# Mutating a minibinder against the Gsl0167 protein

Target, the bacterial Gsl0167 protein: MRVVITAAARADLVAIGSFIRLHNLERAIIFVDELLDRCLALADMPRAFPLVPRYEQFNIRRCVYRDYLIFYRVRGSLIEIVHILHGAQDYETLLFPSP

Starting design, a 64-residue minibinder: MSEFEKREEAVIKAYLELMGLPPDAELSKDEKRAIATFMTIYVKGGSPEDLKRVFEIFKKHKAQ

The predicted pose of the binder on its target:
Amino acid sequence: MRVVITAAARADLVAIGSFIRLHNLERAIIFVDELLDRCLALADMPRAFPLVPRYEQFNIRRCVYRDYLIFYRVRGSLIEIVHILHGAQDYETLLFPSP
Amino acid sequence: MSEFEKREEAVIKAYLELMGLPPDAELSKDEKRAIATFMTIYVKGGSPEDLKRVFEIFKKHKAQ
């Protein structure tokens, strides 16, 4: 399987990495690398993590890493990283906007 | 070609020049990860000095 980081998820990674860099460059490098590793590792276990509760019809799964949530979708042989968000954010509104 | 892809190409070229490598040199897995990390942390305005610092830290971290 192949992992694709979407433009939205890349923007999320940028926000996370840029914020940590303001405090500690070495930690920013290590943490961004760890997040990338976790995203790529989903190819080995694509369905190991649960669908987001109450929003199962959207086929978005949630993988926890530290205080962050990796939201992804399995599409055939492709894994799309949809968003990477802090657990304290109102991610349901961002992922599942009402009409 | 996307803005991200254009920037990635420029960062790769700067890295190859910085390391004294040929412009067609094949990047290692660790080099690709360090470039991706640099692009994430320095979305805009990263300098060659910043790129060098990221590679130094990344190399130290991976040398376990």

The target's site is helical. It combines nonpolar side chains (L13, V14, L25, A28, I29, I30, V32, L36, L40) and G17 with basic R10 and R21 and acidic E26, D33, E34 and D37. The binder meets it with F4 on helix 1; R33, T37, T40 and I41 on helix 2; Y42 and V43 in a loop; and V54, I57, F58, H61 and K62 on helix 3.

All structures and mutation effects described here come from computational prediction rather than measurement. Each mutant is made from the best design so far and compared with it.

## I41W and V43Y

How do I41W and V43Y together affect affinity?

Prediction: Modelled affinity decreases sharply.

Binder I41 fits against target G17, R21, A28 and I29, while binder V43 touches target V14. The mutant cannot be placed reliably. Two large aromatic side chains may crowd the site, though their effects cannot be separated.

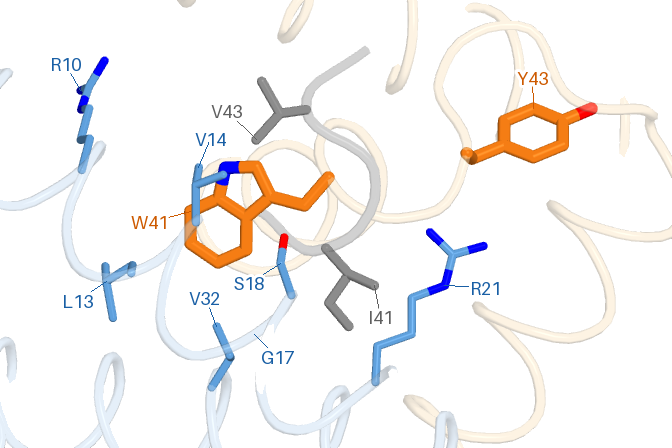
I41W and V43Y, with old side chains in gray, new ones in orange, and target residues including V14, G17 and R21 in blue. Only one of the repeated predictions is pictured each time, with dashes for its possible hydrogen bonds; the text goes by what most predictions agree on, which may be fewer bonds.

## A36G and K62E

Consider A36G with K62E. Do they raise, lower or preserve binding?

Prediction: They greatly lower computed binding.

Binder A36 only grazes target L36, and binder K62 forms a salt bridge with target D33. No dependable complex emerges. Glycine may loosen helix 2, and glutamate may repel the target's aspartate.

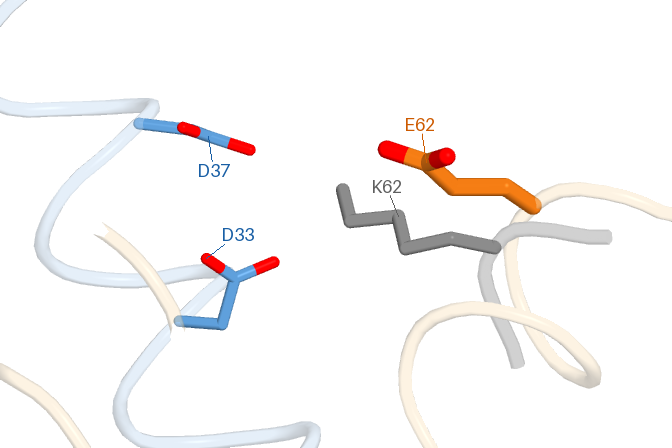
K62E with target D33 and D37.

## R33K

Can you tell whether R33K improves affinity?

Prediction: No, predicted affinity drops steeply.

Binder R33 forms salt bridges with target D33 and D37, hydrogen-bonds to the D33 backbone and rests against target L36. Lysine keeps the charge, yet leaves the binder's placement uncertain. This suggests that arginine's reach and multiple hydrogen-bond donors matter.

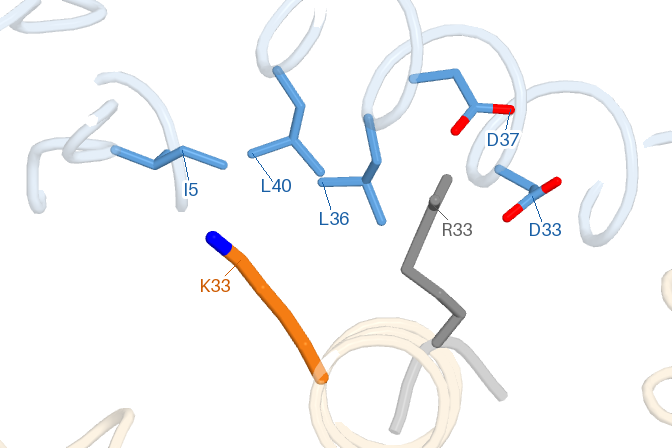
R33K laid onto the earlier design's pose, with target D33, L36 and D37.

## I41V

Is I41V expected to increase affinity?

Prediction: No; a decrease is expected.

Binder V41 keeps the backbone hydrogen bond to target R21 and the packing against R21, A28 and I29, but no longer reaches target G17. Glycine leaves room on a helix surface, which isoleucine's extra carbon probably helps fill.

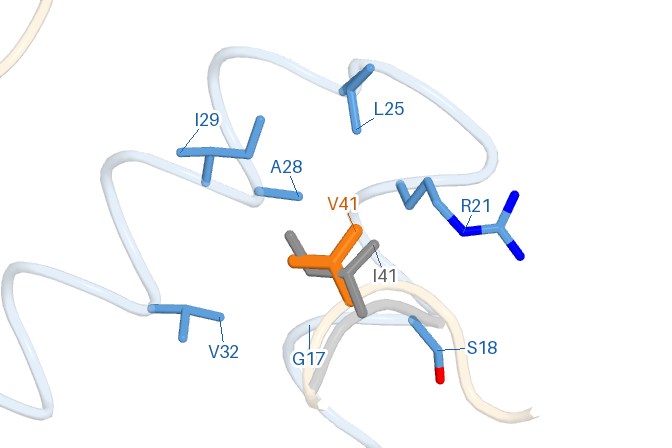
I41V with target G17, R21, A28 and I29.

## R33P and I57A

Do R33P and I57A make this a better binder?

Prediction: No, a far worse one in the model.

The mutations remove the arginine that pairs with target D33 and D37 and trim the isoleucine covering target L25, E26 and I29. No convincing bound arrangement remains. Either loss could contribute, and proline may also disturb helix 2.

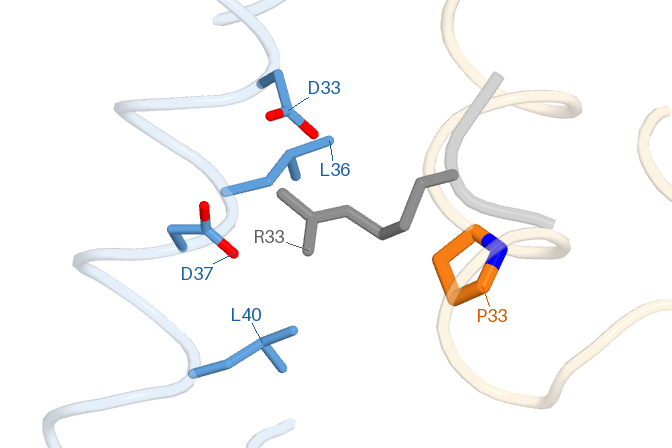
R33P laid onto the earlier design's pose, with target D33, L36 and D37.

## R53P and I57Q

What effect do R53P and I57Q have on affinity?

Prediction: Computed affinity decreases greatly.

Binder R53 has only marginal contact with target L25, whereas binder I57 lies across target L25, E26 and I29. The mutant's position is unresolved. Proline may break helix 3, and polar glutamine may suit this largely nonpolar patch poorly.

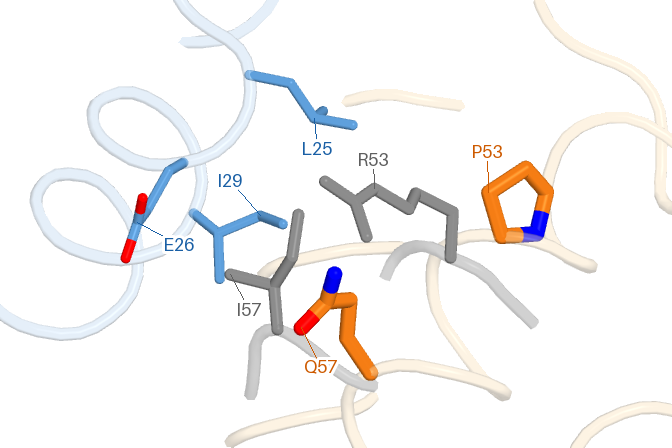
I57Q and R53P laid onto the earlier design's pose, with target L25, E26 and I29.

## F58L

Consider F58L. Does it raise, lower or preserve binding?

Prediction: It greatly raises predicted binding. This mutant replaces the start as the best design so far, and F58L is carried forward.

Binder L58 touches target I29 and D33, just as phenylalanine does. Elsewhere, binder I41 gains target V32, binder I57 trades target L25 for I30, and binder K62 loses its salt bridge with target D33. The smaller leucine may let the helices settle together more comfortably, although the contacts do not explain the size of the gain.

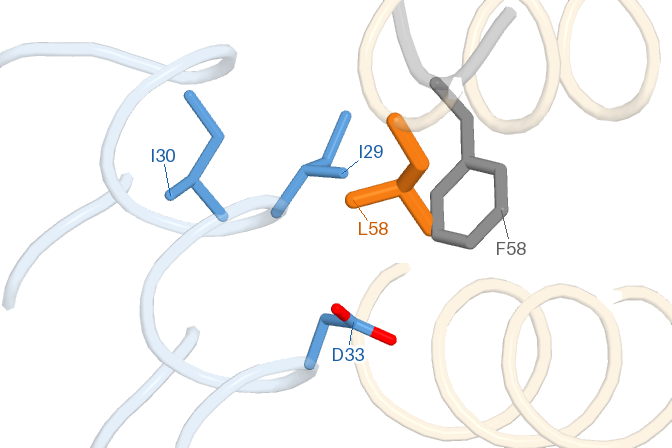
F58L with target I29, I30 and D33.

## R33N and T37Y

Would you say that R33N and T37Y improve affinity?

Prediction: No, modelled affinity falls a long way.

Binder R33 pairs with target D33 and D37, and binder T37 sits against target I29 and V32. The mutant has no trustworthy pose. Asparagine cannot form those salt bridges, and tyrosine may be too bulky for threonine's space.

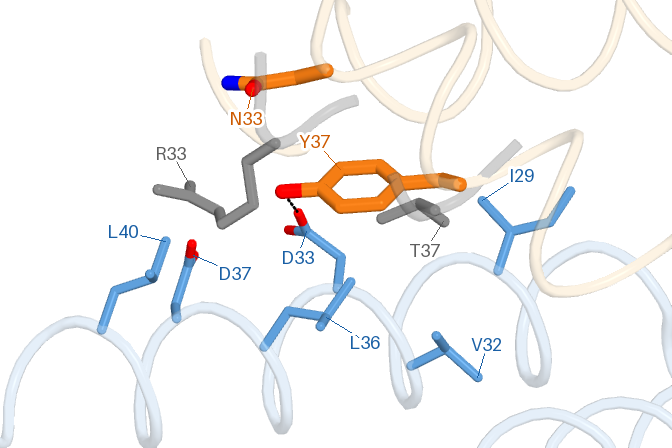
T37Y and R33N with target I29, V32, D33 and D37.

## T37N and T40M

Are T37N and T40M expected to increase affinity?

Prediction: No; a large decrease is expected.

Binder N37 still touches target I29 and adds a hydrogen bond to its backbone. Binder M40 keeps target L13 and V14 and reaches L36. Unlike the threonines, however, neither touches target V32, a loss that may outweigh the new contacts.

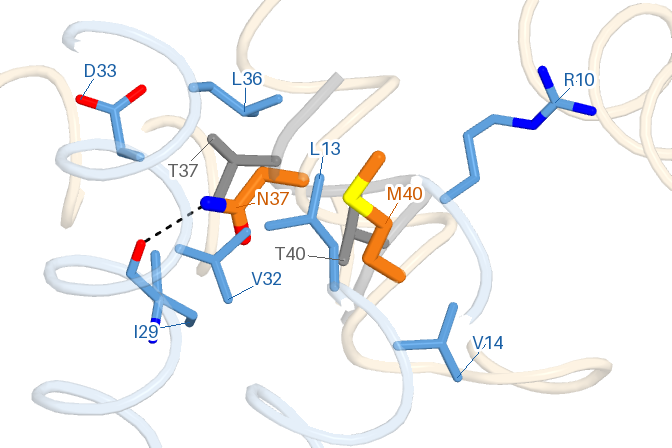
T40M and T37N with target L13, V14, I29, V32 and L36.

## A36E

Does A36E make this a better binder?

Prediction: No, it is predicted to be a worse one.

Where alanine just brushes target L36, binder E36 packs against it and forms a salt bridge with target R10. Meanwhile, binder R33 loses contact with target L40. The contacts do not clearly explain the decline, but they show that an added salt bridge need not help.

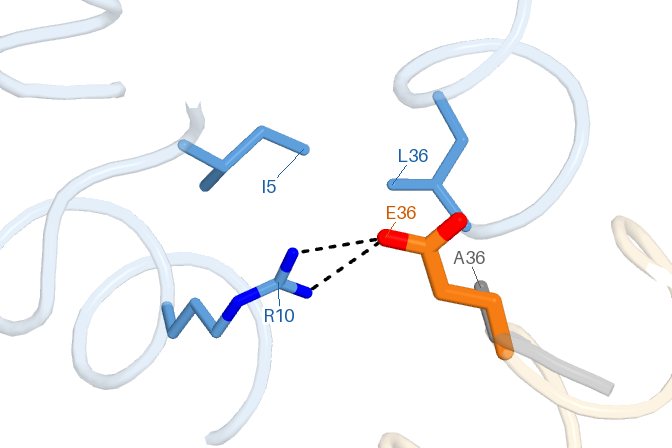
A36E with target I5, R10 and L36.

## I41Q

How does I41Q affect affinity?

Prediction: Computed affinity decreases sharply.

Binder I41 nestles against target A28, I29 and V32. With glutamine, no reliable complex is found, plausibly because these nonpolar side chains offer a buried amide no hydrogen-bond partners.

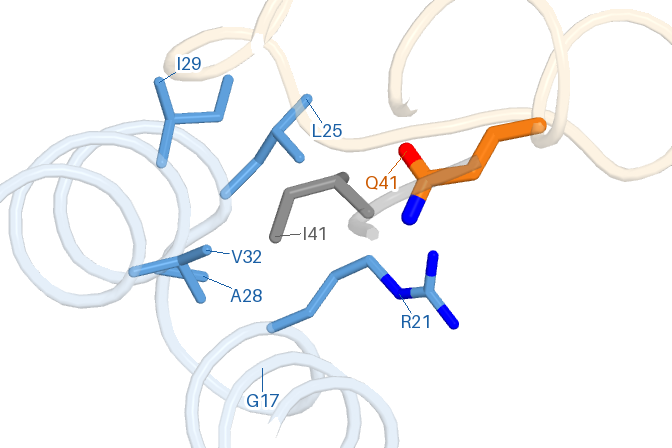
I41Q laid onto the earlier design's pose, with target R21, A28, I29 and V32.

## I57R

Consider I57R. Does it raise, lower or preserve binding?

Prediction: It lowers modelled binding by a wide margin.

Binder R57 keeps contact with target E26 and I29 and adds a salt bridge to E26, but loses target I30. Binder K62 also regains its bridge to target D33. Compact nonpolar packing appears to be worth more here than these charge pairs.

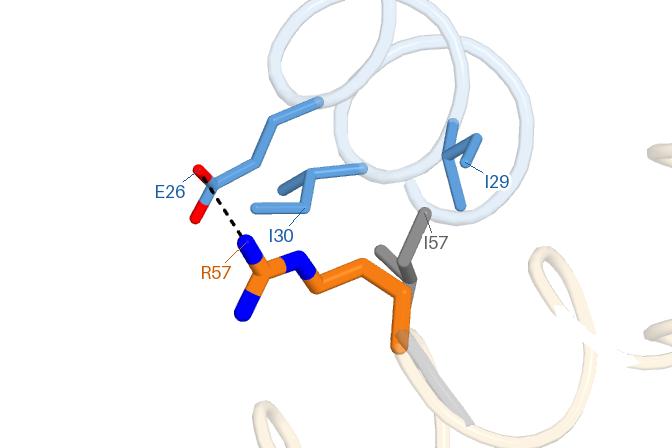
I57R with target E26, I29 and I30.

## H61S

Can you tell whether H61S improves affinity?

Prediction: No, predicted affinity is about steady, and H61 stays.

Histidine and serine both touch target I30, and binder I41 picks up target G17 in the mutant. The histidine ring seems to contribute little in this design.

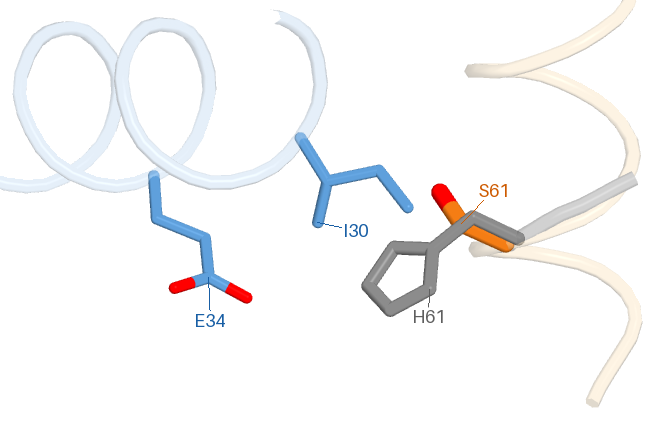
H61S with target I30 and E34.

## V43P and K62Y

Are V43P and K62Y expected to increase affinity?

Prediction: Yes, an increase is expected. Both mutations join F58L in the best design so far.

Binder P43 keeps valine's contact with target V14. Binder Y62 packs against and hydrogen-bonds to target D33, replacing a lysine that has no consistent partner. Binder T37 also gains packing and a hydrogen bond with target D33, and binder H61 hydrogen-bonds to target E34. Proline may stiffen the loop and tyrosine may organize this polar network, but neither can be credited alone.

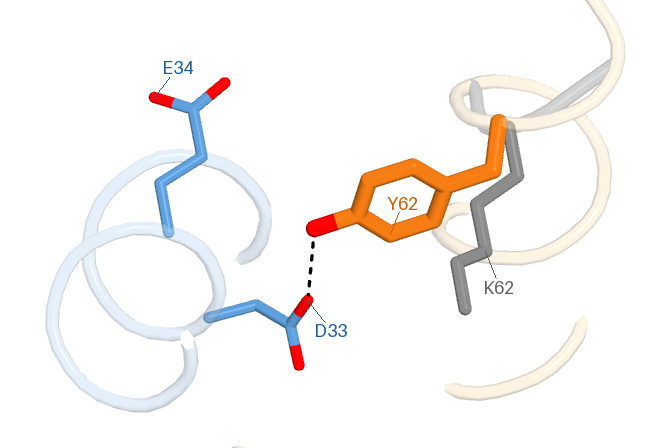
K62Y with target D33 and E34.

## Y42R

Does Y42R make this a better binder?

Prediction: No, the model makes it a much worse one.

Binder Y42 leans against target R21. Arginine replaces that packing with a positive charge close to R21's own, so repulsion is a likely cause. Binder L58 also loses contact with target I30.

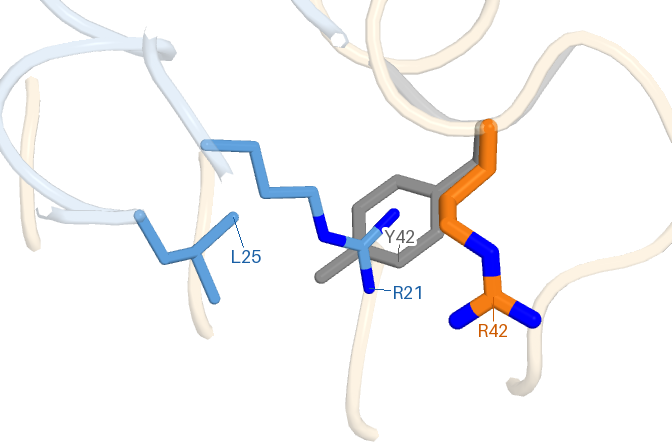
Y42R with target R21 and L25.

## R33Y and T37I

What effect do R33Y and T37I have on affinity?

Prediction: Modelled affinity decreases greatly.

Binder Y33 hydrogen-bonds to target D33 and touches target L36, but arginine's salt bridges are gone. Binder I37 retains target I29 while losing V32 and D33, including threonine's hydrogen bond. Binder I57 and L58 also part from target I30. New contacts with target G17, S18 and L25 apparently cannot compensate.

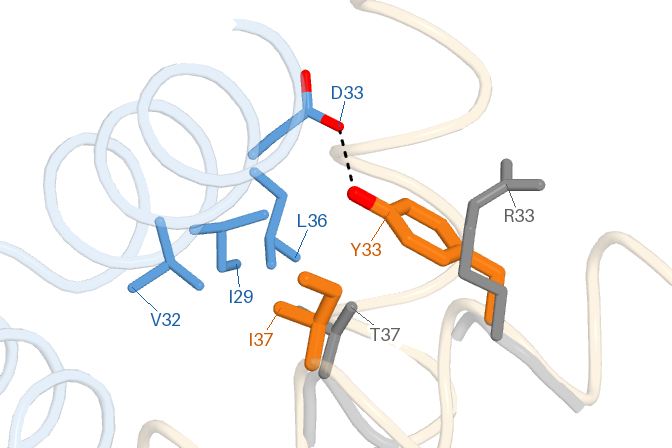
R33Y and T37I, with the old binder laid onto the new pose, beside target I29, V32, D33 and L36.

## F4D

Consider F4D. Does it raise, lower or preserve binding?

Prediction: It sharply lowers computed binding.

Binder F4 lies against target R10. Aspartate could in principle pair with that arginine, yet the mutant cannot be docked with confidence. The ring may supply a broad packing surface or support the binder's own fold.

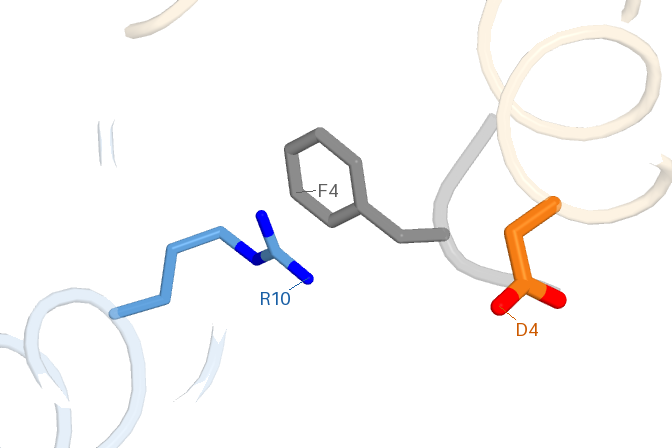
F4D laid onto the earlier design's pose, with target R10.

## R33N and Y42K

Would you say that R33N and Y42K improve affinity?

Prediction: No, predicted affinity drops steeply.

Binder N33 hydrogen-bonds to target D33 but lacks arginine's salt bridges and its packing against target L36 and L40. Binder K42 trades tyrosine's packing for a like charge near target R21. Both changes may contribute.

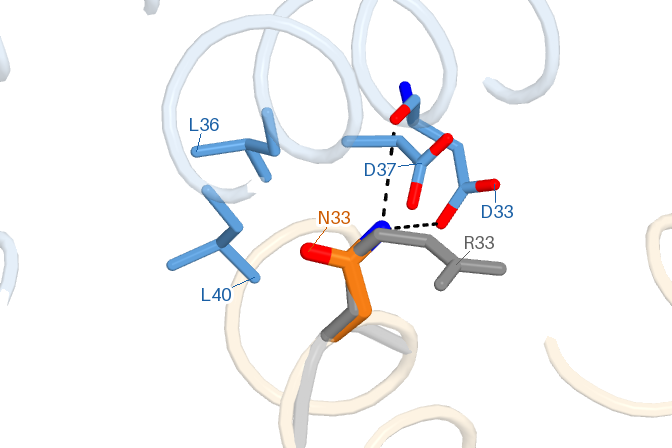
R33N with target D33, L36, D37 and L40.

## A36V and T37N

Are A36V and T37N expected to increase affinity?

Prediction: No; a large decrease is expected.

Binder A36 skims target L36, while binder T37 touches target I29 and V32 and hydrogen-bonds to target D33. The mutant's placement is uncertain. Valine may crowd the interface or weaken the helix, and asparagine lacks threonine's methyl group for packing.

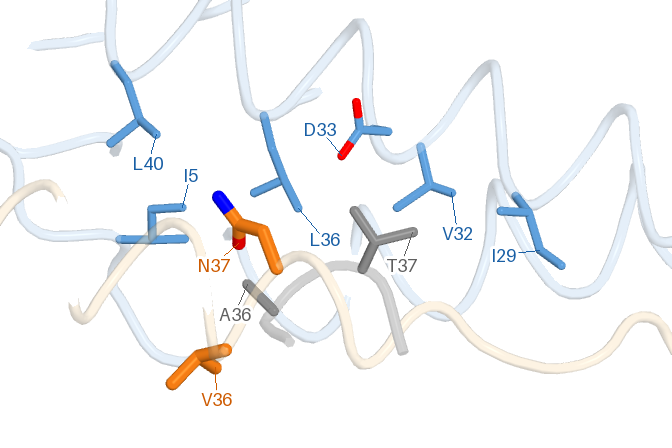
T37N and A36V laid onto the earlier design's pose, with target I29, V32, D33 and L36.

## The best design overall

The best design carries F58L, V43P and K62Y. It is predicted to bind far better than the start, and its interface is modelled with confidence.

Final sequence: MSEFEKREEAVIKAYLELMGLPPDAELSKDEKRAIATFMTIYPKGGSPEDLKRVFEILKKHYAQ

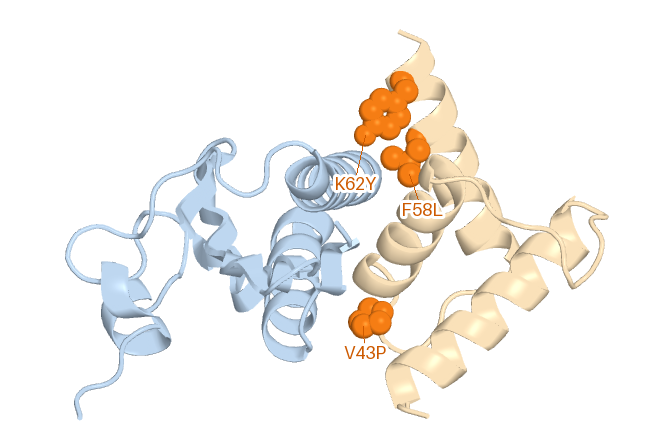
The final complex, with the target in pale blue, the binder in pale orange, and the side chains changed by V43P, F58L and K62Y as orange spheres.

## What this target wants from a binder

On binder helix 2, the predictions favor arginine at 33, facing target D33 and D37; even lysine fares poorly. They favor isoleucine at 41 over smaller valine or polar glutamine. Threonines at 37 and 40, both touching target V32, also appear suitable, although their replacements occur only in double mutants. Alanine remains the preferred residue at binder position 36.

On helix 3, the predictions favor medium-sized aliphatic side chains, I57 and L58, against target I29 and I30. Elsewhere they favor the aromatic binder residues F4 and Y42 against target R10 and R21, respectively, and the combination of binder P43 and Y62. Binder position 61 tolerates serine, at least before that pair is added.

The predictions argue against positive charge at binder position 42, aspartate at 4, and giving up nonpolar packing to gain a salt bridge or hydrogen bond. Double mutants also suggest avoiding proline in the binder's contact helices and large aromatic side chains at its positions 37 and 41.